# Point mutants of a minibinder against a lytic transglycosylase domain-containing protein

The target is a lytic transglycosylase domain-containing protein from Enterobacterales.

Target sequence: MAARYRPVIMMVLLLAQWPVQASSATQVIPDGYRAVAQQARVPANLLYAVALTESGSQLPQGIRPWPWTLNVNGRGYRYATRTDACAALQRFMLTTSAKRIDIGPGQINLGWNGQHFATPCDALAPYPNLQLAAQLLRNHYDRWQSWTEAAGRYHHPAGGKPARLYRARVLRHLRNLSS

Starting binder sequence: MKFLKKILKNPFSVFLIFKILEKIKKIIKLIKSGSSGGSKKEKKKKIKIYLLEIVDNLSLIYREN

Modelled complex:
């Protein structure tokens, strides 16, 4: 039963791989990101730009957030499947502090925010991961009253130069989305 | 059991299915439009964008379930 959808998804993905290299300037924010952002009352373009900054991967159709992404001790790991990412996460947790592990499309830190998930591997699911990412952005906006400030503090809550460097990366993605 | 049943129990995935259907309807409407002259290139661009949005929505459904 699960295998029935893989051929259909692969077929649609192959059709979308039609040469669209010149259309990267017309990147539309996916409906799922718009829905999550609306629910959390954050700008959809900001949420998507943060996800691109955190887990962006170059695909044939352009850069996209990749949900099966881990960052462990500052090193990024991308997996082809959720099962592989979950297995790797469980192995990393045996030898690495949860505060040094970020998970999923929004790169949610396991040590600081893992309590919001029933299991650590649940953070690999796009919707709950992005819901939390959007809420974290909203919390920073509520405190600092600036989406620019919230973007930087998403990754570096203390602010300062690391936050400014991070938000510059987010702003670069925002410019590309506005094309 | 069902990957489809799992998808239909997830409200986020159901929302994305409706968005996919909306985009399919828009594509069909564009294909059936009688005015294809000077706007033919723009029509192809819109169809490509809708197809990419469908792929993105399908990818999120698959990755969610």
């Amino acid at each position: 039963m699960a295998a029935r959808y893989r051929p259909v998804i692969m077929m649609v993905l192959l059709l979308a791989q039609w040469p669209v290299q010149a259309s990267s300037a017309t990147q539309v924010i996916p409906d799922g990101y718009r829905a999550v952002a609306q629910q959390a009352r954050v700008p959809a373009n900001l949420l998507y730009a943060v996800a691109l900054t955190e887990s962006g991967s170059q695909l044939p159709q352009g850069i996209r957030p990749w949900p099966w992404t881990l960052n462990v001790n500052g090193r990024g790991y991308r997996y082809a499947t959720r099962t592989d990412a979950c297995a790797a996460l469980q192995r990393f947790m045996l030898t690495t502090s949860a505060k040094r592990i970020d998970i999923g499309p929004g790169q949610i830190n396991l040590g600081w925010n893992g309590q919001h998930f029933a299991t650590p591997c649940d953070a690999l699911a796009p919707y709950p991961n992005l819901q939390l990412a959007a809420q974290l952005l909203r919390n920073h906006y509520d405190r600092w009253q600036s989406w620019t400030e919230a973007a930087g503090r998403y990754h570096h809550p203390a602010g300062g130069k690391p936050a400014r460097l991070y938000r510059a990366r987010v702003l670069r993605h925002l410019r590309n989305l506005s094309s | 059991m069902k990957f489809l049943k799992k998808i239909l129990k997830n409200p986020f995935s159901v929302f994305l299915i409706f968005k996919i259907l909306e985009k399919i309807k828009k594509i069909i409407k564009l294909i059936k439009s009688g005015s294809s002259g000077g706007s033919k290139k723009e029509k192809k661009k819109k169809i490509k964008i809708y197809l990419l949005e469908i792929v993105d929505n399908l990818s999120l459904i698959y990755r969610e379930n």

None of these binders has been made or assayed; all structures and effects on binding are computed predictions.

## 1. L52M

Leu52, in binder helix 3, only grazes target Ala16, Gln61 and Arg64. With L52M, the binder is predicted to rank above the starting design, which serves as the initial reference. Met52 rests against target Gln61, probably because its longer, unbranched side chain reaches this loop more easily than leucine does. The mutation is kept, and this mutant becomes the reference.

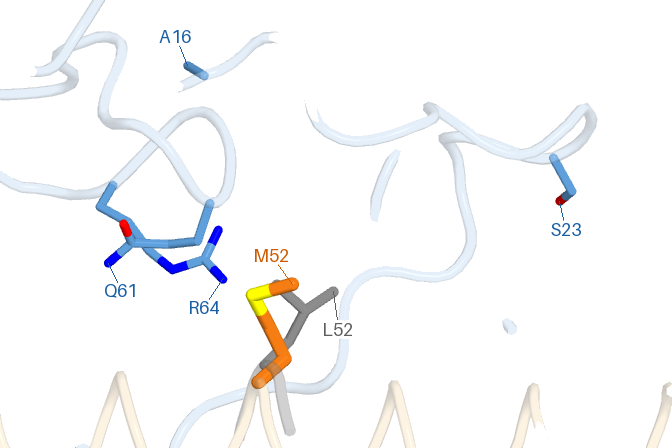
L52M, with the old side chain in gray, the new one in orange, and target Ala16, Ser23, Gln61 and Arg64 in blue. Only one of the repeated predictions is pictured each time, with dashes for its possible hydrogen bonds; a bond that most other predictions lack is treated as absent in the text.

## 2. R63I

Arg63, near the end of binder helix 3, lies against target Trp66, Pro67, Trp68 and Pro126. The predicted consequence of R63I is that binding worsens sharply, so the reference is unchanged. The mutant cannot be placed reliably on the target. Arginine's long stem and flat guanidinium group suit a surface of tryptophan and proline rings, which the short, branched isoleucine may be unable to span.

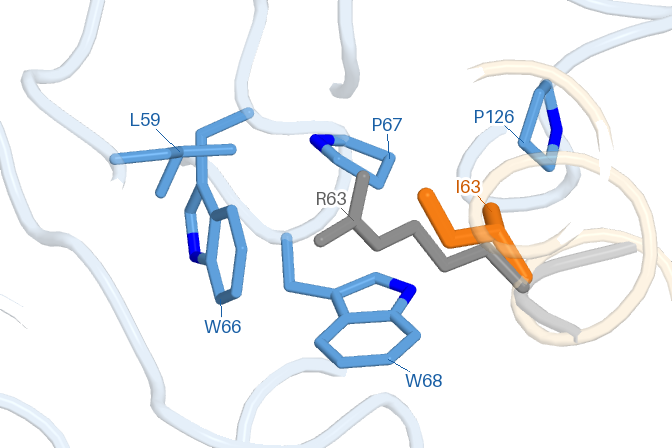
R63I overlaid on the reference pose, with target Trp66, Pro67, Trp68 and Pro126.

## 3. E64K

Binder Glu64 contacts target Pro126 and Tyr127. Its side chain hydrogen-bonds to the Tyr127 backbone, and its own backbone to target Arg82. Set against the reference, E64K is far weaker in predicted binding and is dropped. No dependable binding mode emerges. Lysine reverses the charge and cannot accept a hydrogen bond, so it plausibly loses the link to Tyr127 while bringing a positive charge near Arg82.

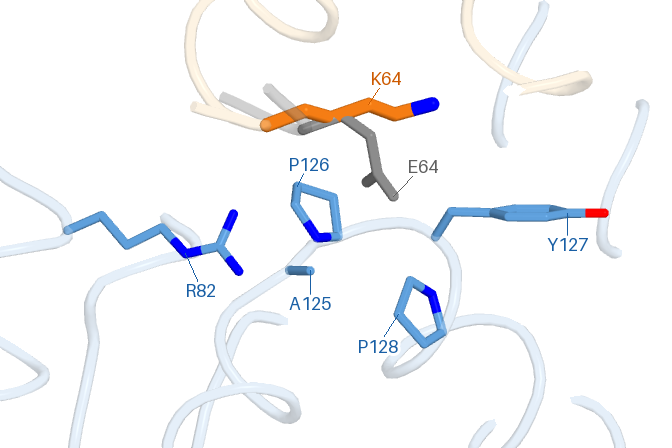
E64K overlaid on the reference pose, with target Arg82, Pro126 and Tyr127.

## 4. R63L

This mutation puts leucine in place of binder Arg63, which covers target Trp66 to Trp68 and Pro126. Per the model, R63L probably lowers affinity by a wide margin, and arginine stays. The mutant's contacts are uncertain. Leucine suits a helix better than isoleucine yet also fares badly, which suggests that both lack something arginine supplies, such as reach or a cation beside aromatic rings.

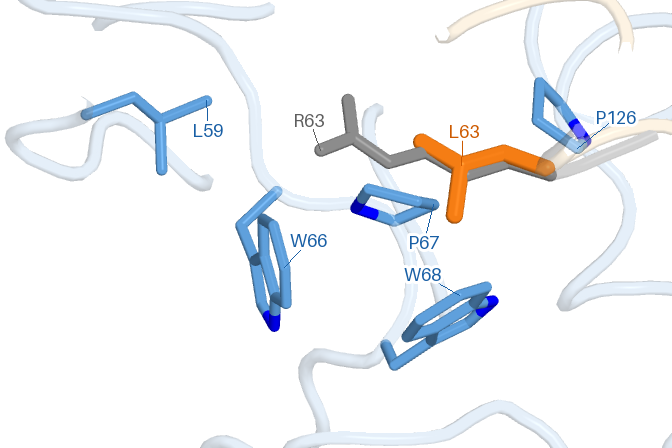
R63L overlaid on the reference pose, with target Trp66, Pro67, Trp68 and Pro126.

## 5. E53W

Glu53, in binder helix 3, leans on target Val28. When E53W is introduced, the modelled complex is much weaker than that of the reference, and the mutation is discarded. The binder has no well-defined position. A hydrophobic side chain might seem to suit a neighbouring valine, so the original contact does not explain the loss; the bulk of the indole ring is one possible cause.

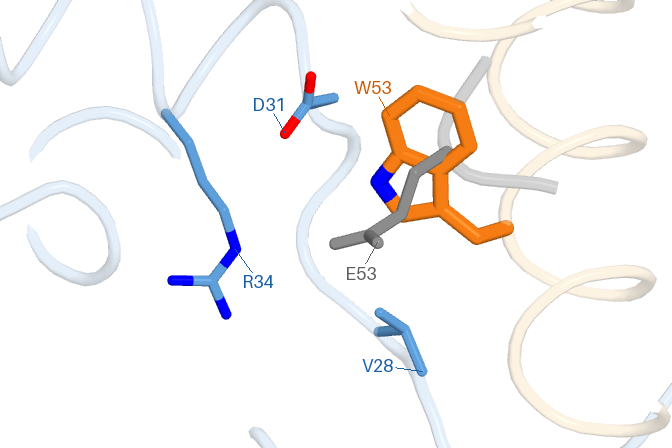
E53W with target Val28, Asp31 and Arg34.

## 6. L16S

Leu16, in binder helix 2, sits against target Asp31. Versus the reference, L16S is expected to bind far worse, so leucine is retained. The prediction does not settle on an arrangement of the two proteins. Serine is small, polar and a poorer helix former, and it may both remove the contact with Asp31 and loosen the helix that faces it.

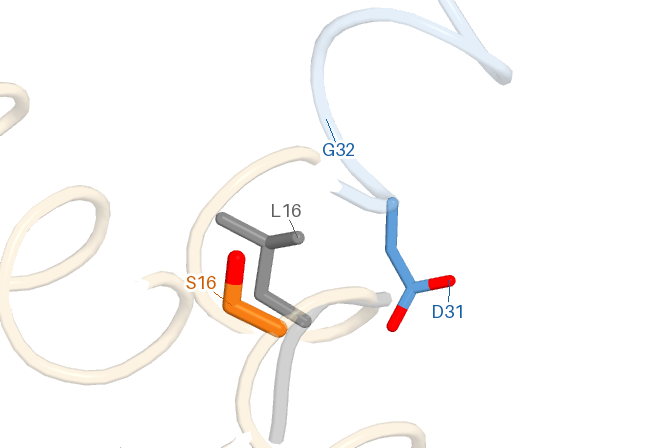
L16S overlaid on the reference pose, with target Asp31 and Gly32.

## 7. E64L

Here leucine replaces binder Glu64, the hydrogen-bonding partner of target Arg82 and Tyr127. With E64L, the binder likely ranks far below the reference in computed binding, and the reference stands. No trustworthy contacts can be assigned. Leucine could in principle cover target Pro126 and Tyr127, so the result suggests that nonpolar contact cannot stand in for the carboxylate's hydrogen bond.

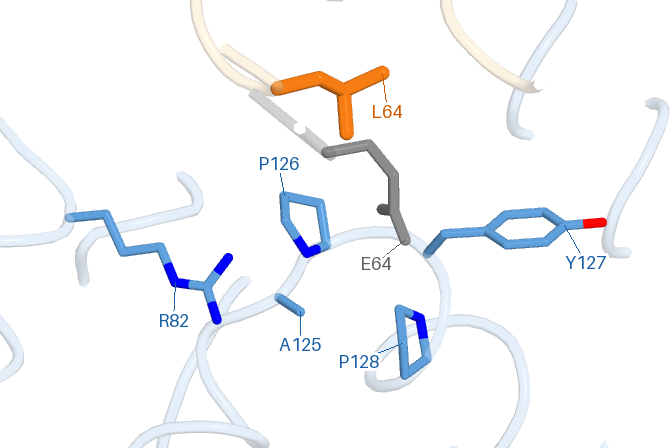
E64L with target Arg82, Pro126 and Tyr127.

## 8. F12L

Phe12, in binder helix 2, lies over target Gly32 and Tyr127, bridging a helix and a loop. For F12L, the computed result is that binding deteriorates severely relative to the reference, and the mutation is not kept. The mutant's placement is unresolved. Glycine leaves a flat patch of helix exposed, and a broad aromatic ring probably covers it better than the smaller, branched leucine.

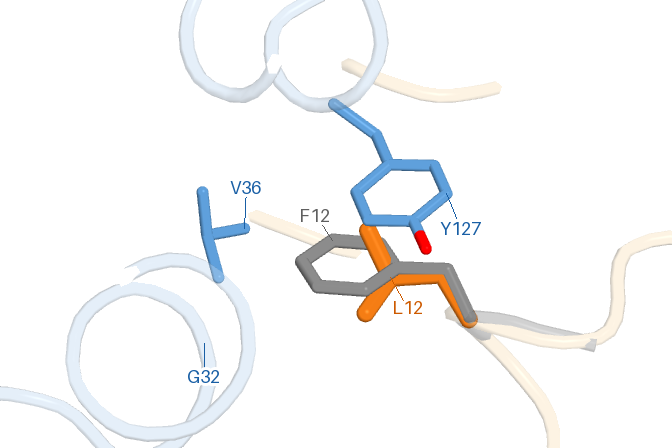
F12L overlaid on the reference pose, with target Gly32, Val36 and Tyr127.

## 9. F12Y

This mutation adds a hydroxyl to binder Phe12, whose ring meets target Gly32 and Tyr127. Compared with the reference, F12Y is a much weaker binder in the prediction, so phenylalanine remains. The complex cannot be modelled with confidence. An aromatic ring alone appears insufficient: the hydroxyl may crowd the site or become buried without a hydrogen-bonding partner.

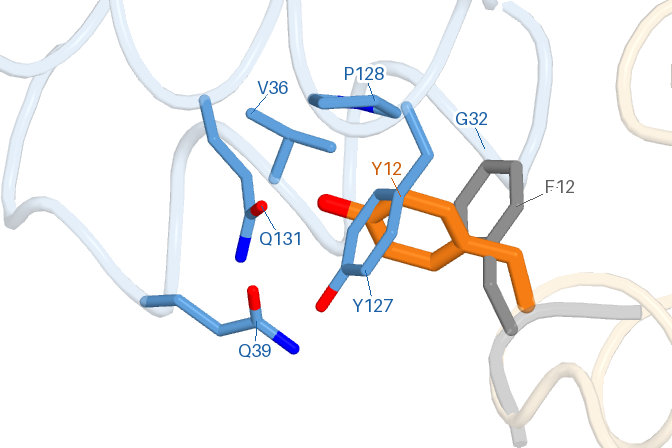
F12Y overlaid on the reference pose, with target Gly32, Val36, Gln39, Tyr127 and Gln131.

## 10. E64S

Serine offers a short polar side chain in place of binder Glu64, which engages target Arg82, Pro126 and Tyr127. According to the model, E64S probably reduces affinity greatly, and it is not carried forward. The binder shifts on the target. Ser64 only brushes those residues, the hydrogen bonds from this position are gone, and binder Arg63 loses its contact with target Pro126. Serine seems too short to hold the end of helix 3 against this loop.

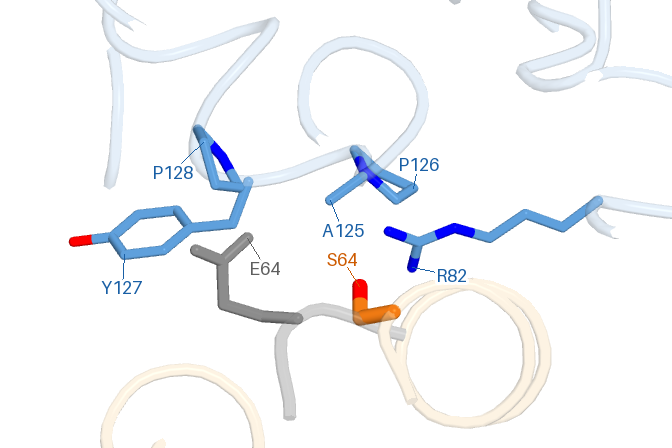
E64S with target Arg82, Pro126 and Tyr127.

## 11. D56T

Asp56, in binder helix 3, touches target Pro30 and forms a salt bridge with target Arg64, which lies on a strand. Once D56T is introduced, the complex is predicted to be far weaker, leaving the reference as it is. The new geometry is too uncertain to interpret. Threonine is similar in size but neutral, which points to loss of the salt bridge as the likely cause.

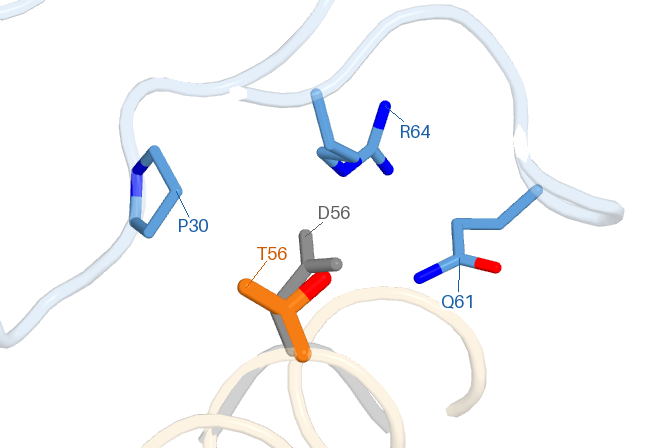
D56T overlaid on the reference pose, with target Pro30, Gln61 and Arg64.

## 12. L60A

Leu60, in binder helix 3, makes a nonpolar contact with target Pro126. Relative to the reference, L60A is computed to bind much worse and is set aside. The mutant finds no convincing position on the target. Alanine is well tolerated in helices, so the loss more likely reflects a gap left at the interface when the side chain shrinks to a methyl group.

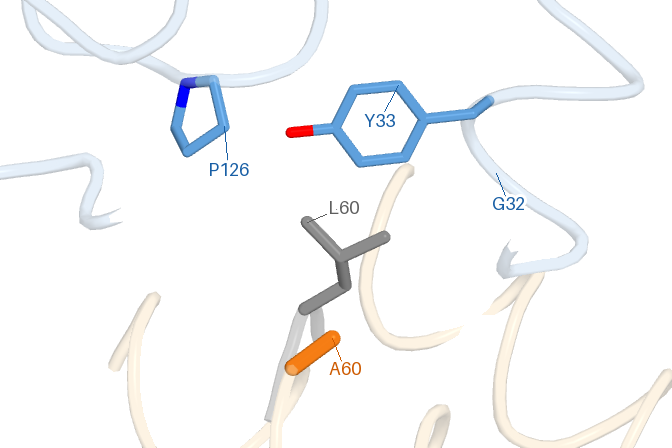
L60A with target Gly32, Tyr33 and Pro126.

## 13. E64I

Isoleucine takes the place of binder Glu64 beside target Arg82, Pro126 and Tyr127. With E64I, the binder is expected to rank far beneath the reference, and glutamate is retained. Its contacts cannot be read reliably. Like leucine, isoleucine has no side-chain acceptor for the Tyr127 backbone, which probably accounts for the similar outcome.

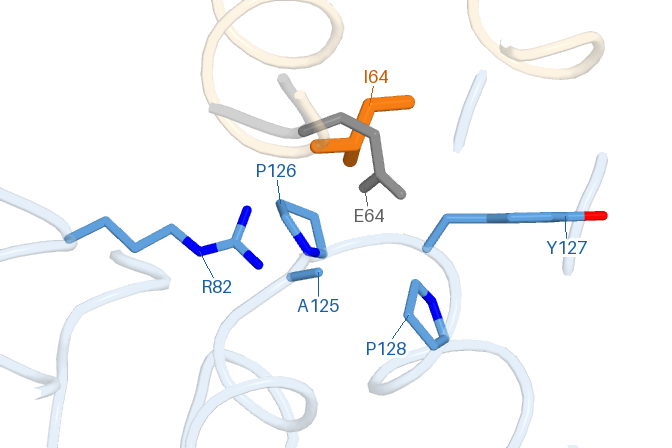
E64I overlaid on the reference pose, with target Arg82, Pro126 and Tyr127.

## 14. K23S

Lys23, in binder helix 2, forms a salt bridge with target Asp31. The modelled effect of K23S is that binding falls steeply, so the reference keeps lysine. No clear docking arrangement is obtained. Serine has neither the charge nor the length to pair with Asp31. That pairing seems to matter even though binder Leu16, Lys19 and Asn57 are also available to meet the same aspartate.

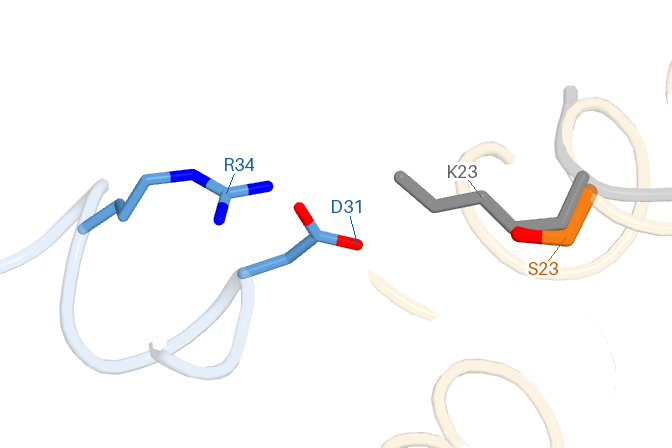
K23S overlaid on the reference pose, with target Asp31 and Arg34.

## 15. D56F

An aromatic ring replaces binder Asp56, which adjoins target Pro30 and pairs with target Arg64. Next to the reference, D56F shows far weaker predicted binding and is not adopted. Where the mutant sits is unclear. Phenylalanine can stack on proline or arginine, but here that apparently does not compensate for the negative charge, which the threonine mutant also lacks.

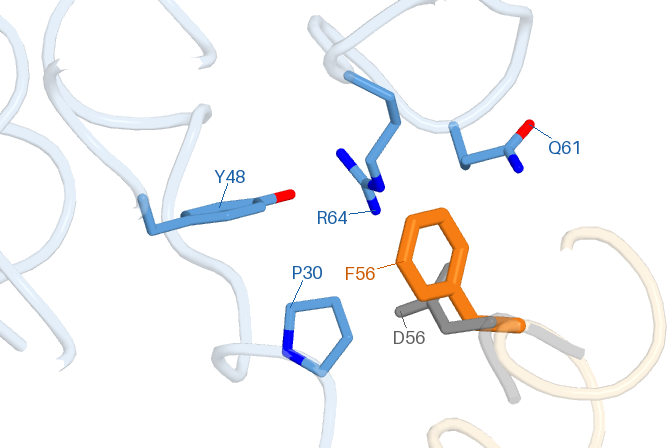
D56F with target Pro30, Tyr48, Gln61 and Arg64.

## 16. E64V

Valine is substituted for binder Glu64, which lies along target Pro126 and bonds to target Arg82 and Tyr127. The model indicates that E64V probably cuts affinity drastically, and the reference is unchanged. The binding mode is undetermined. Valine, lysine, leucine, serine and isoleucine differ in size and polarity but all lack a carboxylate, whose loss is the simplest explanation for their shared result.

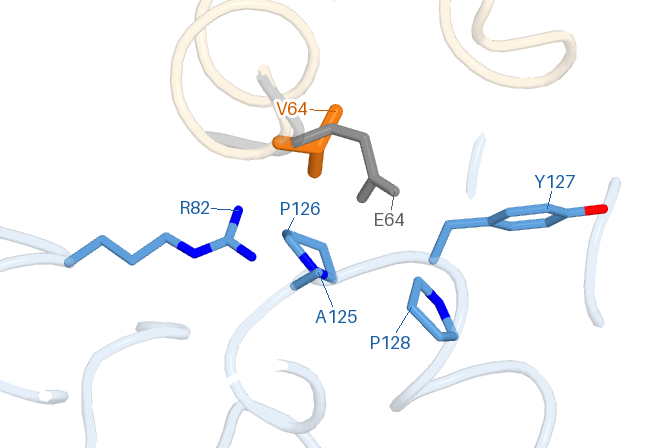
E64V overlaid on the reference pose, with target Arg82, Pro126 and Tyr127.

## 17. L60F

Phenylalanine replaces binder Leu60, whose contact in the reference is target Pro126. When L60F is introduced, the predicted complex is tighter, and the mutant becomes the reference. Phe60 keeps the Pro126 contact and also meets target Gly32, Tyr33, Tyr127 and Leu130. Elsewhere, binder Phe12 gains a contact with target Ala35, and the backbone of binder Arg63 hydrogen-bonds to target Arg82. The ring probably fills a largely nonpolar hollow that leucine only partly occupies, consistent with the ranking of phenylalanine over leucine over alanine.

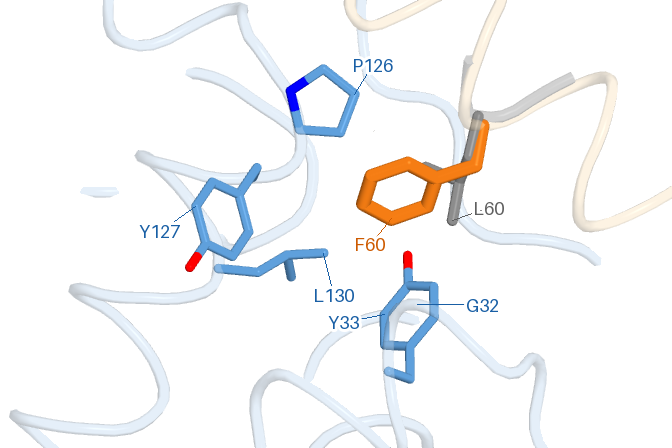
L60F with target Gly32, Tyr33, Pro126, Tyr127 and Leu130.

## Resulting design and target preferences

The best design carries L52M and L60F. It is predicted to bind far better than the starting design, and its interface is modelled with confidence.

Final binder sequence: MKFLKKILKNPFSVFLIFKILEKIKKIIKLIKSGSSGGSKKEKKKKIKIYLMEIVDNLSFIYREN

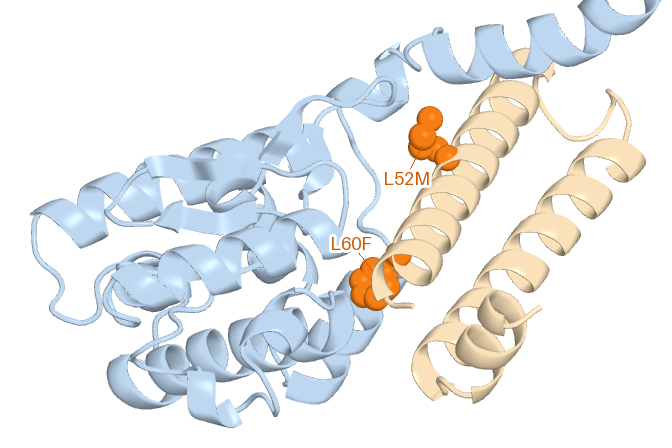
The whole final complex, with the target in pale blue, the binder in pale orange, and the L52M and L60F side chains as orange spheres.

The predictions favor a binder that presents helices 2 and 3 to the target, with phenylalanine at binder positions 12 and 60 covering the surface around target Gly32 and Tyr127. Smaller side chains are disfavored at both positions, as is an added hydroxyl at 12. Methionine is preferred to leucine at binder position 52, beside target Gln61, and leucine to serine at 16, beside target Asp31.

Around these rings, the predictions favor charged side chains matched to specific partners: binder Lys23 to target Asp31, binder Asp56 to target Arg64, binder Arg63 to the target loop from Trp66 to Trp68, and binder Glu64 to the backbone of target Tyr127. Most replacements at these positions give no reliable structure, so the preferences are firmer than the reasons offered for them. The changes to avoid are removing either salt bridge, making binder position 63 or 64 aliphatic, shortening Glu64 or reversing its charge, and placing tryptophan at binder position 53.